Scientist: A lysine on one of the target's helices stands out at this site, touched by two aspartates and a leucine from our 73-residue minibinder. The target is a plasmid stabilization protein from Planctomycetota.

Target sequence: MKVRLHNEAVVEAEEAARWYSKQQRGLGKEFTQELKRSLCSLRANPTRLPLLETAPRNVEVRRLLMARFPYKIIFEMIQNEVVVLAVAHGSRRPNYWLKRRSSTS

Starting binder: QDDEFTEENLRKLEAVAEIAAEFIRENGLDEDDFDEILIEFAKETGGMSSTQVYNALANGDDAIDEVQDRLRR

Colleague: That lysine is the target's K36. The binder's third helix reaches from there to a target strand spanning V3 to L5, while its second helix meets target K29 and Q33. All structures and binding outcomes here are computed, not measured.

Scientist: With E36P/T51Y/A58L, is the binder predicted to become less sticky?

Colleague: Yes, far less sticky in the prediction, and no reliable pose emerges. Originally, binder T51 hydrogen-bonds to target N7, binder A58 nestles against target V3 and L39, and binder E36 grazes target K29. Proline may disrupt the second helix and the larger side chains may crowd the interface, but their effects can't be separated.

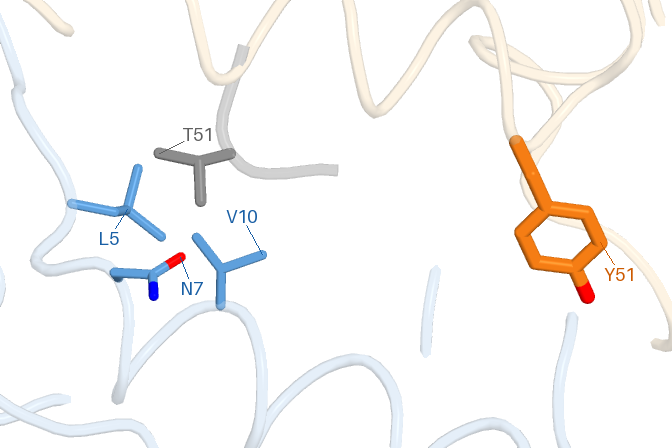
T51Y overlaid on the earlier pose, with the old side chain gray, the new one orange, and target L5, N7 and V10 blue. Dashes in these pictures mark polar contacts in a single prediction; the text counts only contacts that most of the models share.

Scientist: Would D35L strengthen the modelled grip?

Colleague: Yes, it strengthens predicted binding and becomes the running best. The aspartate forms a salt bridge with target K36, whereas leucine lies against target T32, Q33 and K36. Covering the carbon-rich parts of these polar residues seems worth more than the charge pair.

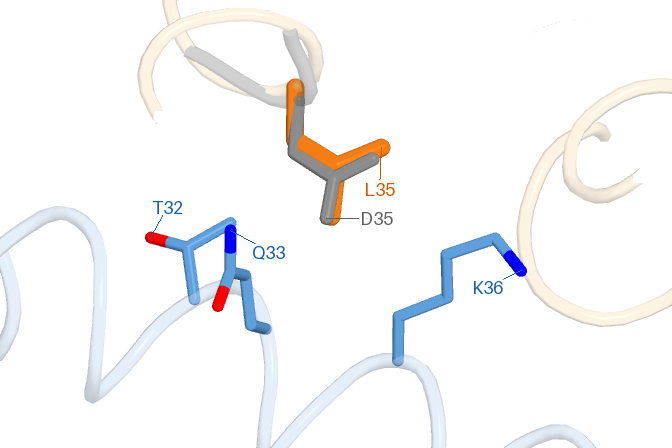
D35L beside target T32, Q33 and K36.

Scientist: Any predicted binding penalty from N9Y?

Colleague: None is predicted, and no bonus either, so N9 stays. Neither residue at this first-helix position keeps in contact with the target.

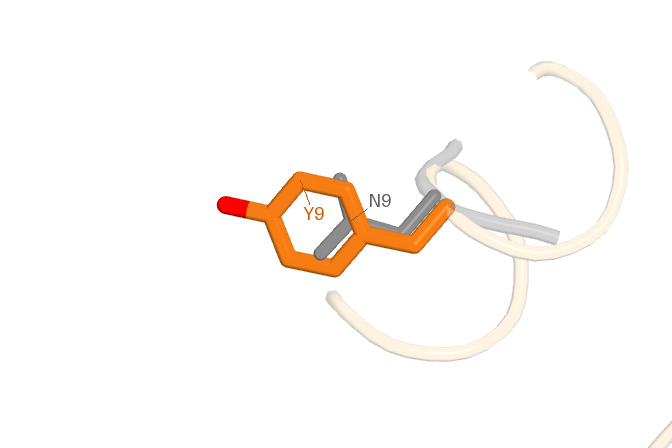
N9Y, with no target residue near enough to draw.

Scientist: What is the expected affinity change for E4S/L57F/A58L?

Colleague: A large predicted decrease. The binder's loop loses its contact with target R4. In the third helix, F57 rests on target T32 instead of K36, though it makes a backbone hydrogen bond to the latter, and L58 leaves target V3 for L5, L35 and K36. The pose shifts, breaking bonds to target K29 and Q33, perhaps because the added bulk displaces the helix.

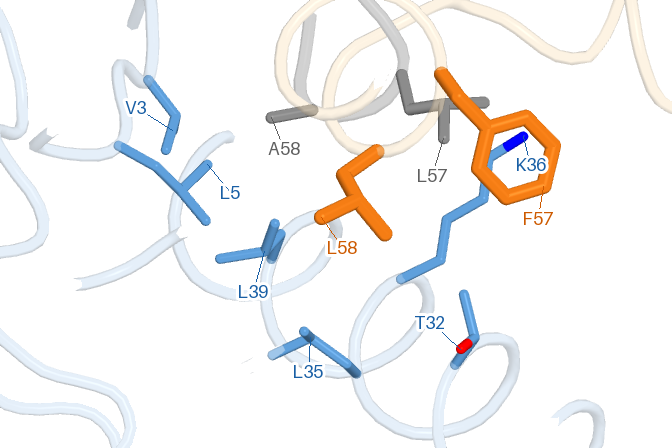
A58L and L57F among target V3, L5, T32, L35, K36 and L39.

Scientist: Should I24V/D32G/E36M go into the affinity-maturation round?

Colleague: Yes, it seems to boost predicted binding, and all three mutations join the running best. Binder M36 lies against target K29 and T32, where glutamate only brushed that lysine. Binder G32 gives up a backbone hydrogen bond to target Q33, and position 24 stays off the interface. Methionine's flexible, nonpolar chain plausibly extends the patch beside binder L35, though no design isolates it.

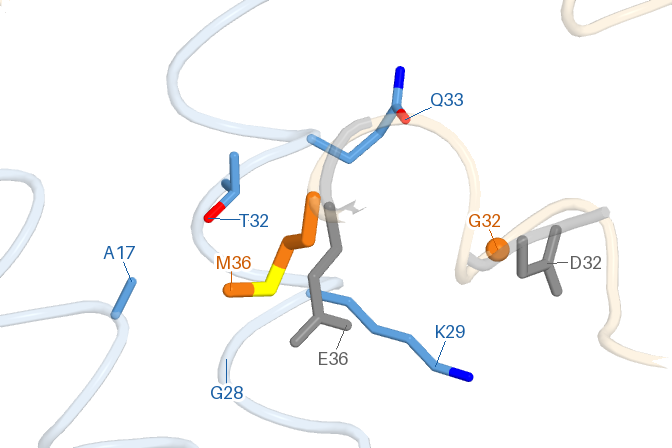
E36M and D32G with target A17, G28, K29, T32 and Q33.

Scientist: Explain what E4F/N59Y/D65E does to modelled binding.

Colleague: It severely impairs modelled binding. Binder N59 touches target V3 and hydrogen-bonds to its backbone, while tyrosine leans on target K2 instead. Binder F4 gains target R4 and E65 keeps the salt bridge to target K36, but binder T51 and L57 lose packing. Losing the bond to the strand may be the main cost.

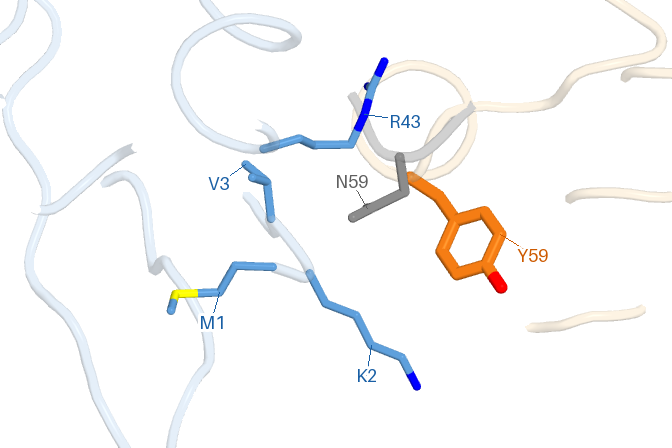
N59Y near target M1, K2, V3 and R43.

Scientist: With D2G/L35R/I39G, should we expect a less sticky binder?

Colleague: Yes, much less sticky by prediction, with no dependable placement on the target. Beforehand, binder L35 covers target T32, Q33 and K36, binder I39 skims target T32, and binder D2 has no lasting contact. Arginine could repel the lysine, and glycine could loosen the second helix.

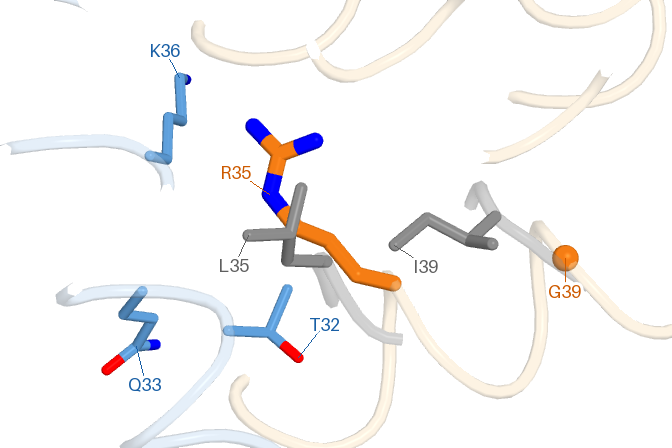
L35R and I39G with target T32, Q33 and K36.

Scientist: Would A21V tighten the predicted grip?

Colleague: No, it weakens the predicted grip. Neither side chain at this first-helix position holds on to the target. Elsewhere, binder D61 gains contacts with target C40 and R43, and binder I64 with target K36, so the contacts don't explain the decline.

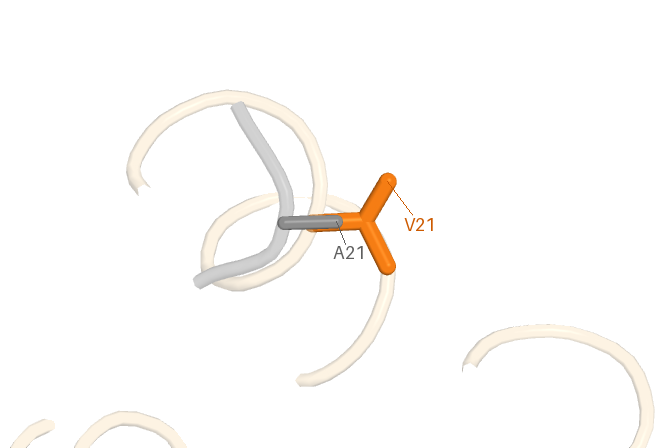
A21V, with no target residue within drawing range.

Scientist: Any computed penalty from D2Q/D33Y/Q68S?

Colleague: Yes, a computed penalty. Binder Y33 still touches target K29 but cannot keep aspartate's salt bridge, and the shorter S68 loses glutamine's hydrogen bond to target Q33. Binder position 2 remains uninvolved. Those polar losses probably outweigh a new contact between binder E4 and target R4.

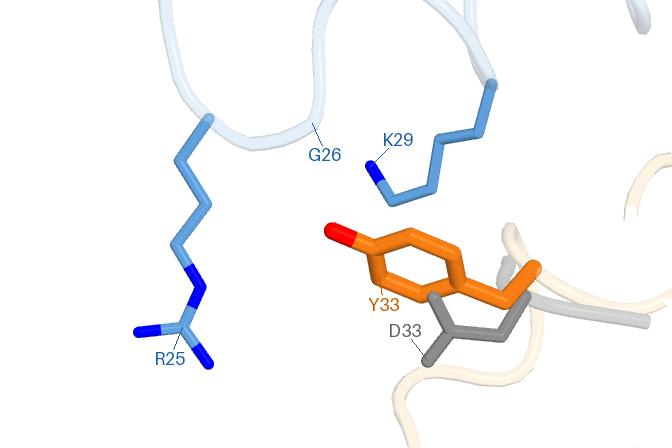
D33Y near target R25, G26 and K29.

Scientist: What affinity change is expected for E22D/D30S/N59D?

Colleague: A decrease is expected. Binder S30 loses the loop's salt bridge to target K29, and D59 trades the hydrogen bond and packing at target V3 for contact with K2. Binder position 22 stays clear. Unlike asparagine, a charged aspartate side chain cannot donate a hydrogen bond, which may matter beside the strand.

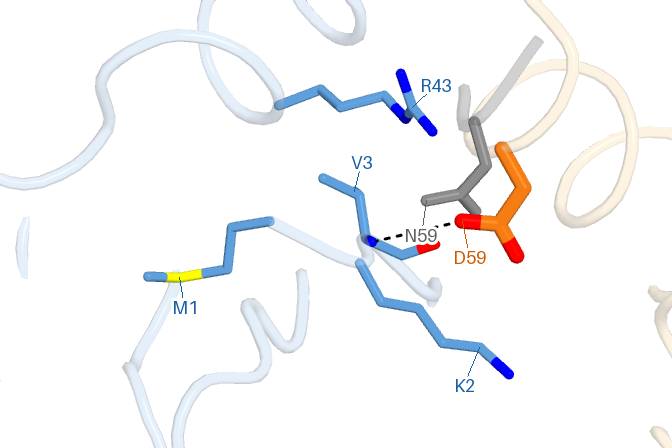
N59D beside target M1, K2, V3 and R43.

Scientist: Does L57Y belong in the affinity-maturation round?

Colleague: No, it seems to undermine predicted binding badly. Tyrosine keeps leucine's contact with target K36, reaches target L39 and hydrogen-bonds to the backbone of target T32. However, binder L35 comes off that threonine, and binder T51 off target V10. The ring apparently makes room for itself at the expense of other packing.

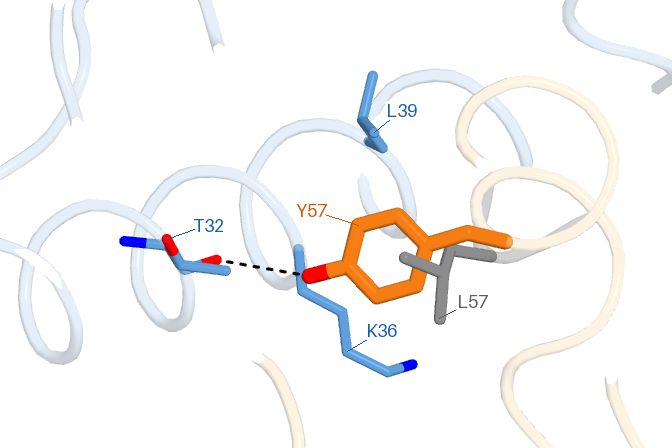
L57Y against target T32, K36 and L39.

Scientist: Explain what A15P/L57I/D69A does in the predictions.

Colleague: It impairs predicted binding. Binder I57 touches target K36 as leucine does, and positions 15 and 69 have no stable target contact before or after, so the contacts offer little explanation. Proline may distort the first helix, and isoleucine, branched near the backbone, may suit the third less well.

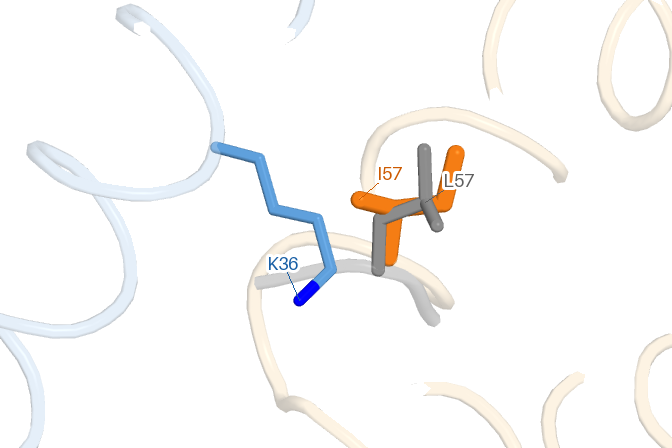
L57I beside target K36.

Scientist: With Q1N/F23Y/D61G, does the modelled binder become less sticky?

Colleague: No, it is predicted to be stickier, and this design becomes the running best. Binder G61 makes a backbone hydrogen bond to target K36, where aspartate had no lasting contact, while positions 1 and 23 stay off the interface. Binder N59 gains a backbone hydrogen bond to target R43 and binder I64 meets target K36, although binder A58 leaves target L39. Glycine may allow a closer approach, but the gain belongs to the three mutations together.

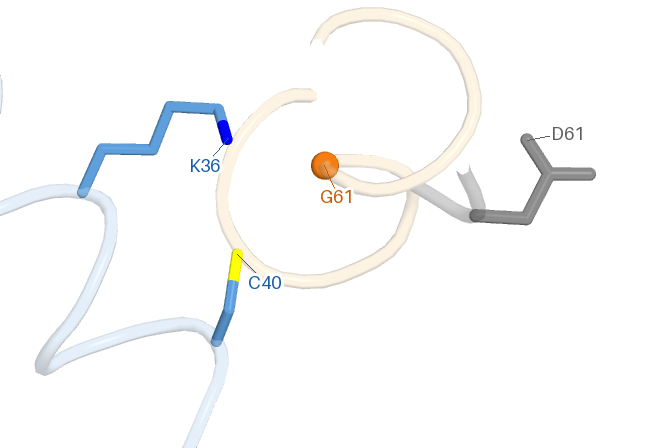
D61G near target K36 and C40, with the old binder overlaid on the new pose.

Scientist: Would K43Y/N55Y/N59W strengthen the computed grip?

Colleague: No, the computed grip is far weaker, and the pose is uncertain. In the running best, binder K43 forms a salt bridge with target E14, while N55 and N59 hydrogen-bond to the target backbone at L5 and V3. Bulky aromatics probably cannot reproduce those polar links.

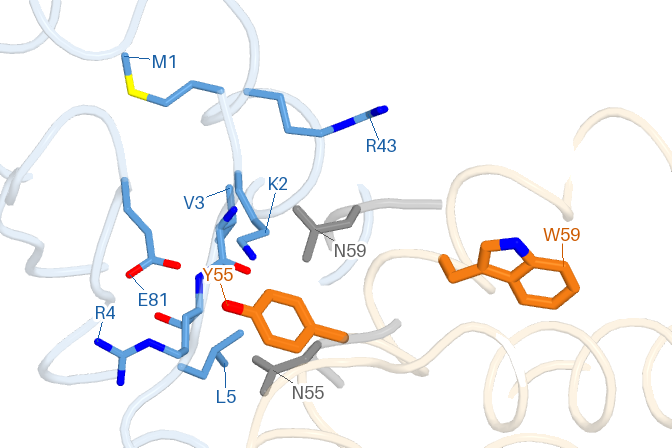
N55Y and N59W overlaid on the earlier pose, with target M1, K2, V3, R4, L5, R43 and E81.

Scientist: Any predicted penalty from A21V on the current running best?

Colleague: None predicted this time, and no bonus, so A21 stays. The position still has no stable target contact, though binder Q68 loses its hydrogen bond to target Q33. The earlier penalty suggests that this mutation's effect depends on the surrounding sequence.

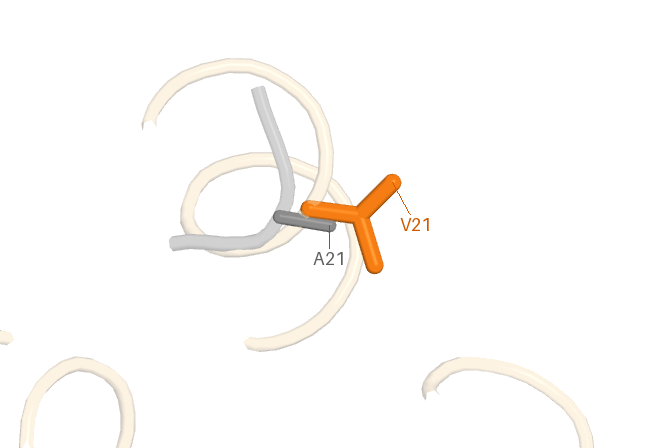
A21V, with no target residue close enough to show.

Scientist: What is the expected affinity change for E4G/N59S/D62G?

Colleague: A large decrease is expected. Binder S59 keeps the hydrogen bond to target V3, but loses the packing there and the bond to target R43. The glycines remove faint contacts with target R4 and R43, and binder T51 and I64 lose packing too. The strand hydrogen bond alone may be insufficient, though added backbone flexibility could also hurt.

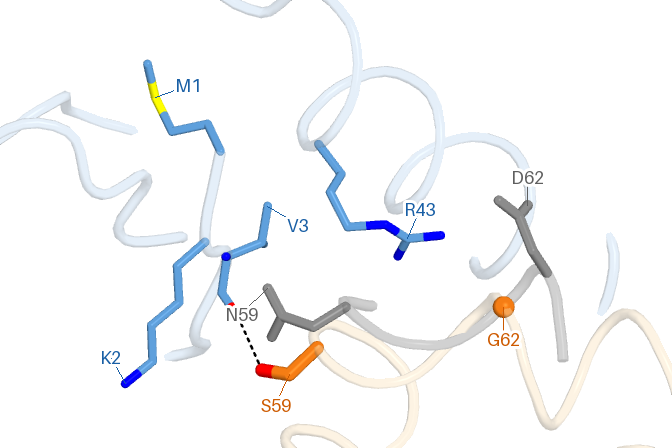
N59S and D62G near target M1, K2, V3 and R43.

Scientist: Should N59Q go into affinity maturation?

Colleague: No, it seems to undermine modelled binding. Glutamine preserves both interactions with target V3 and adds target K2, but the backbone bond to target R43 disappears, as does binder I64's contact with target K36. The amide is the same, so the extra length is the likely problem.

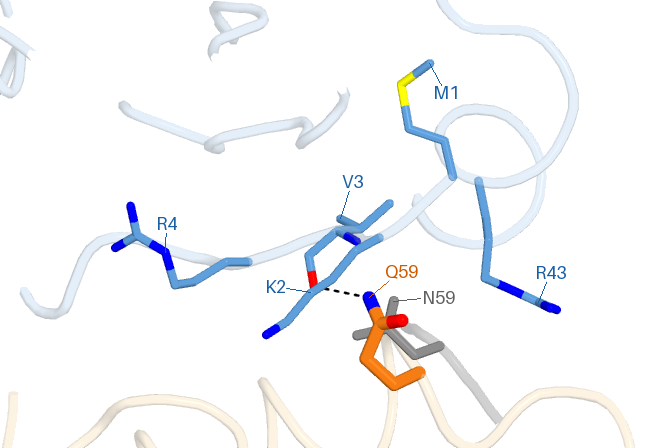
N59Q among target M1, K2, V3, R4 and R43.

Scientist: Explain what E4L/L57F/A58L does to predicted binding.

Colleague: It greatly impairs predicted binding. Binder L4 grazes target N7 instead of R4, binder F57 adds target T32, and binder L58 moves from target V3 to L5 and L35. Meanwhile, binder T51 loses target N7 and V10, and binder N59 loses target R43. Again, bulk seems to unseat the third helix.

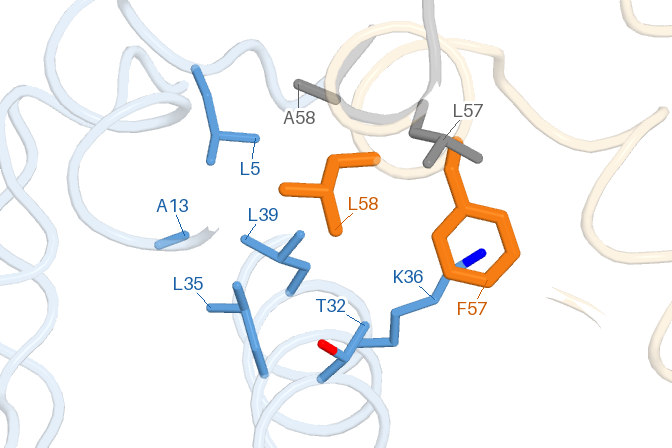
A58L and L57F with target L5, A13, T32, L35, K36 and L39, the old binder overlaid on the new pose.

Scientist: With F5V/A58E/G61D, is the binder expected to be less sticky?

Colleague: Yes, it is predicted to be far less sticky. Binder V5 loses phenylalanine's contact with target K2, and D61 loses glycine's bond to target K36. Binder E58 leaves target V3 for L5 and L39 and forms a salt bridge with target R43. Placing a charge beside those leucines may be costly, and binder T51, L57 and N59 all lose packing.

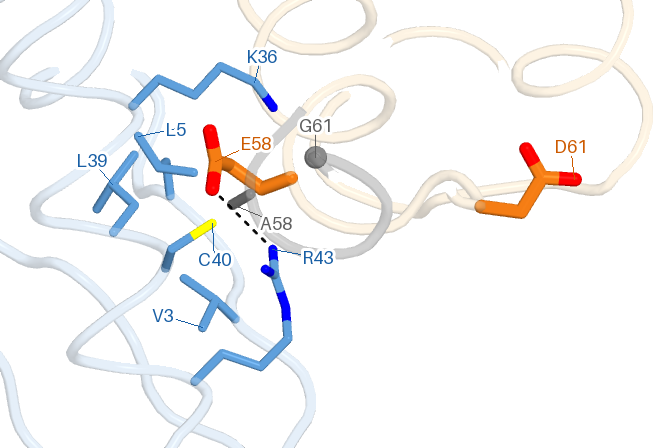
A58E and G61D among target V3, L5, K36, L39, C40 and R43.

Scientist: Which design comes out best overall?

Colleague: The one carrying Q1N/F23Y/I24V/D32G/D35L/E36M/D61G. It is predicted to bind far better than the start, and its interface is modelled with confidence.

Final binder: NDDEFTEENLRKLEAVAEIAAEYVRENGLDEGDFLMILIEFAKETGGMSSTQVYNALANGGDAIDEVQDRLRR

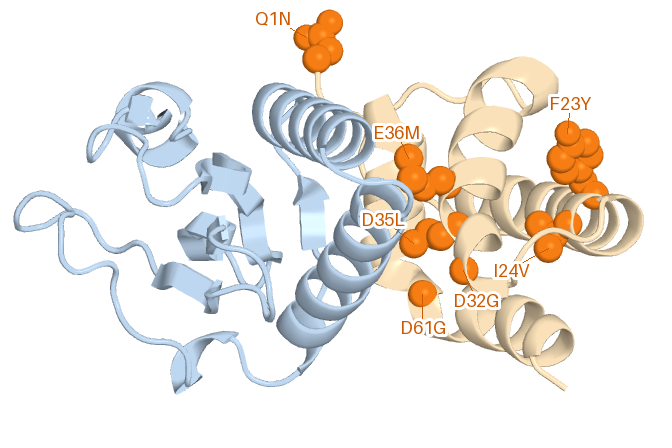
The final complex, with the target pale blue, the binder pale orange and side chains that differ from the start as orange spheres.

Scientist: So what does this target want from a binder?

Colleague: The predictions favor a closely fitting third helix. Binder Y54 covers target L5, V10, E14 and L35, binder T51 meets target N7 and V10, and asparagines at 55 and 59 hydrogen-bond to the target strand. Leucine at binder 57, alanine at 58 and glycine at 61 complete the fit.

On the second helix, they favor nonpolar L35 and M36 over the target's K29-to-K36 stretch. Salt bridges surround these contacts, from binder D30 and D33 to target K29, binder K43 to target E14, and binder D65 to target K36.

The clearest things to avoid are tyrosine at binder 57 and glutamine at 59. Combined mutations also argue against other replacements at 59, larger residues at 58 and prolines within helices. New contacts tend to disappoint in these predictions when they displace the packing already there.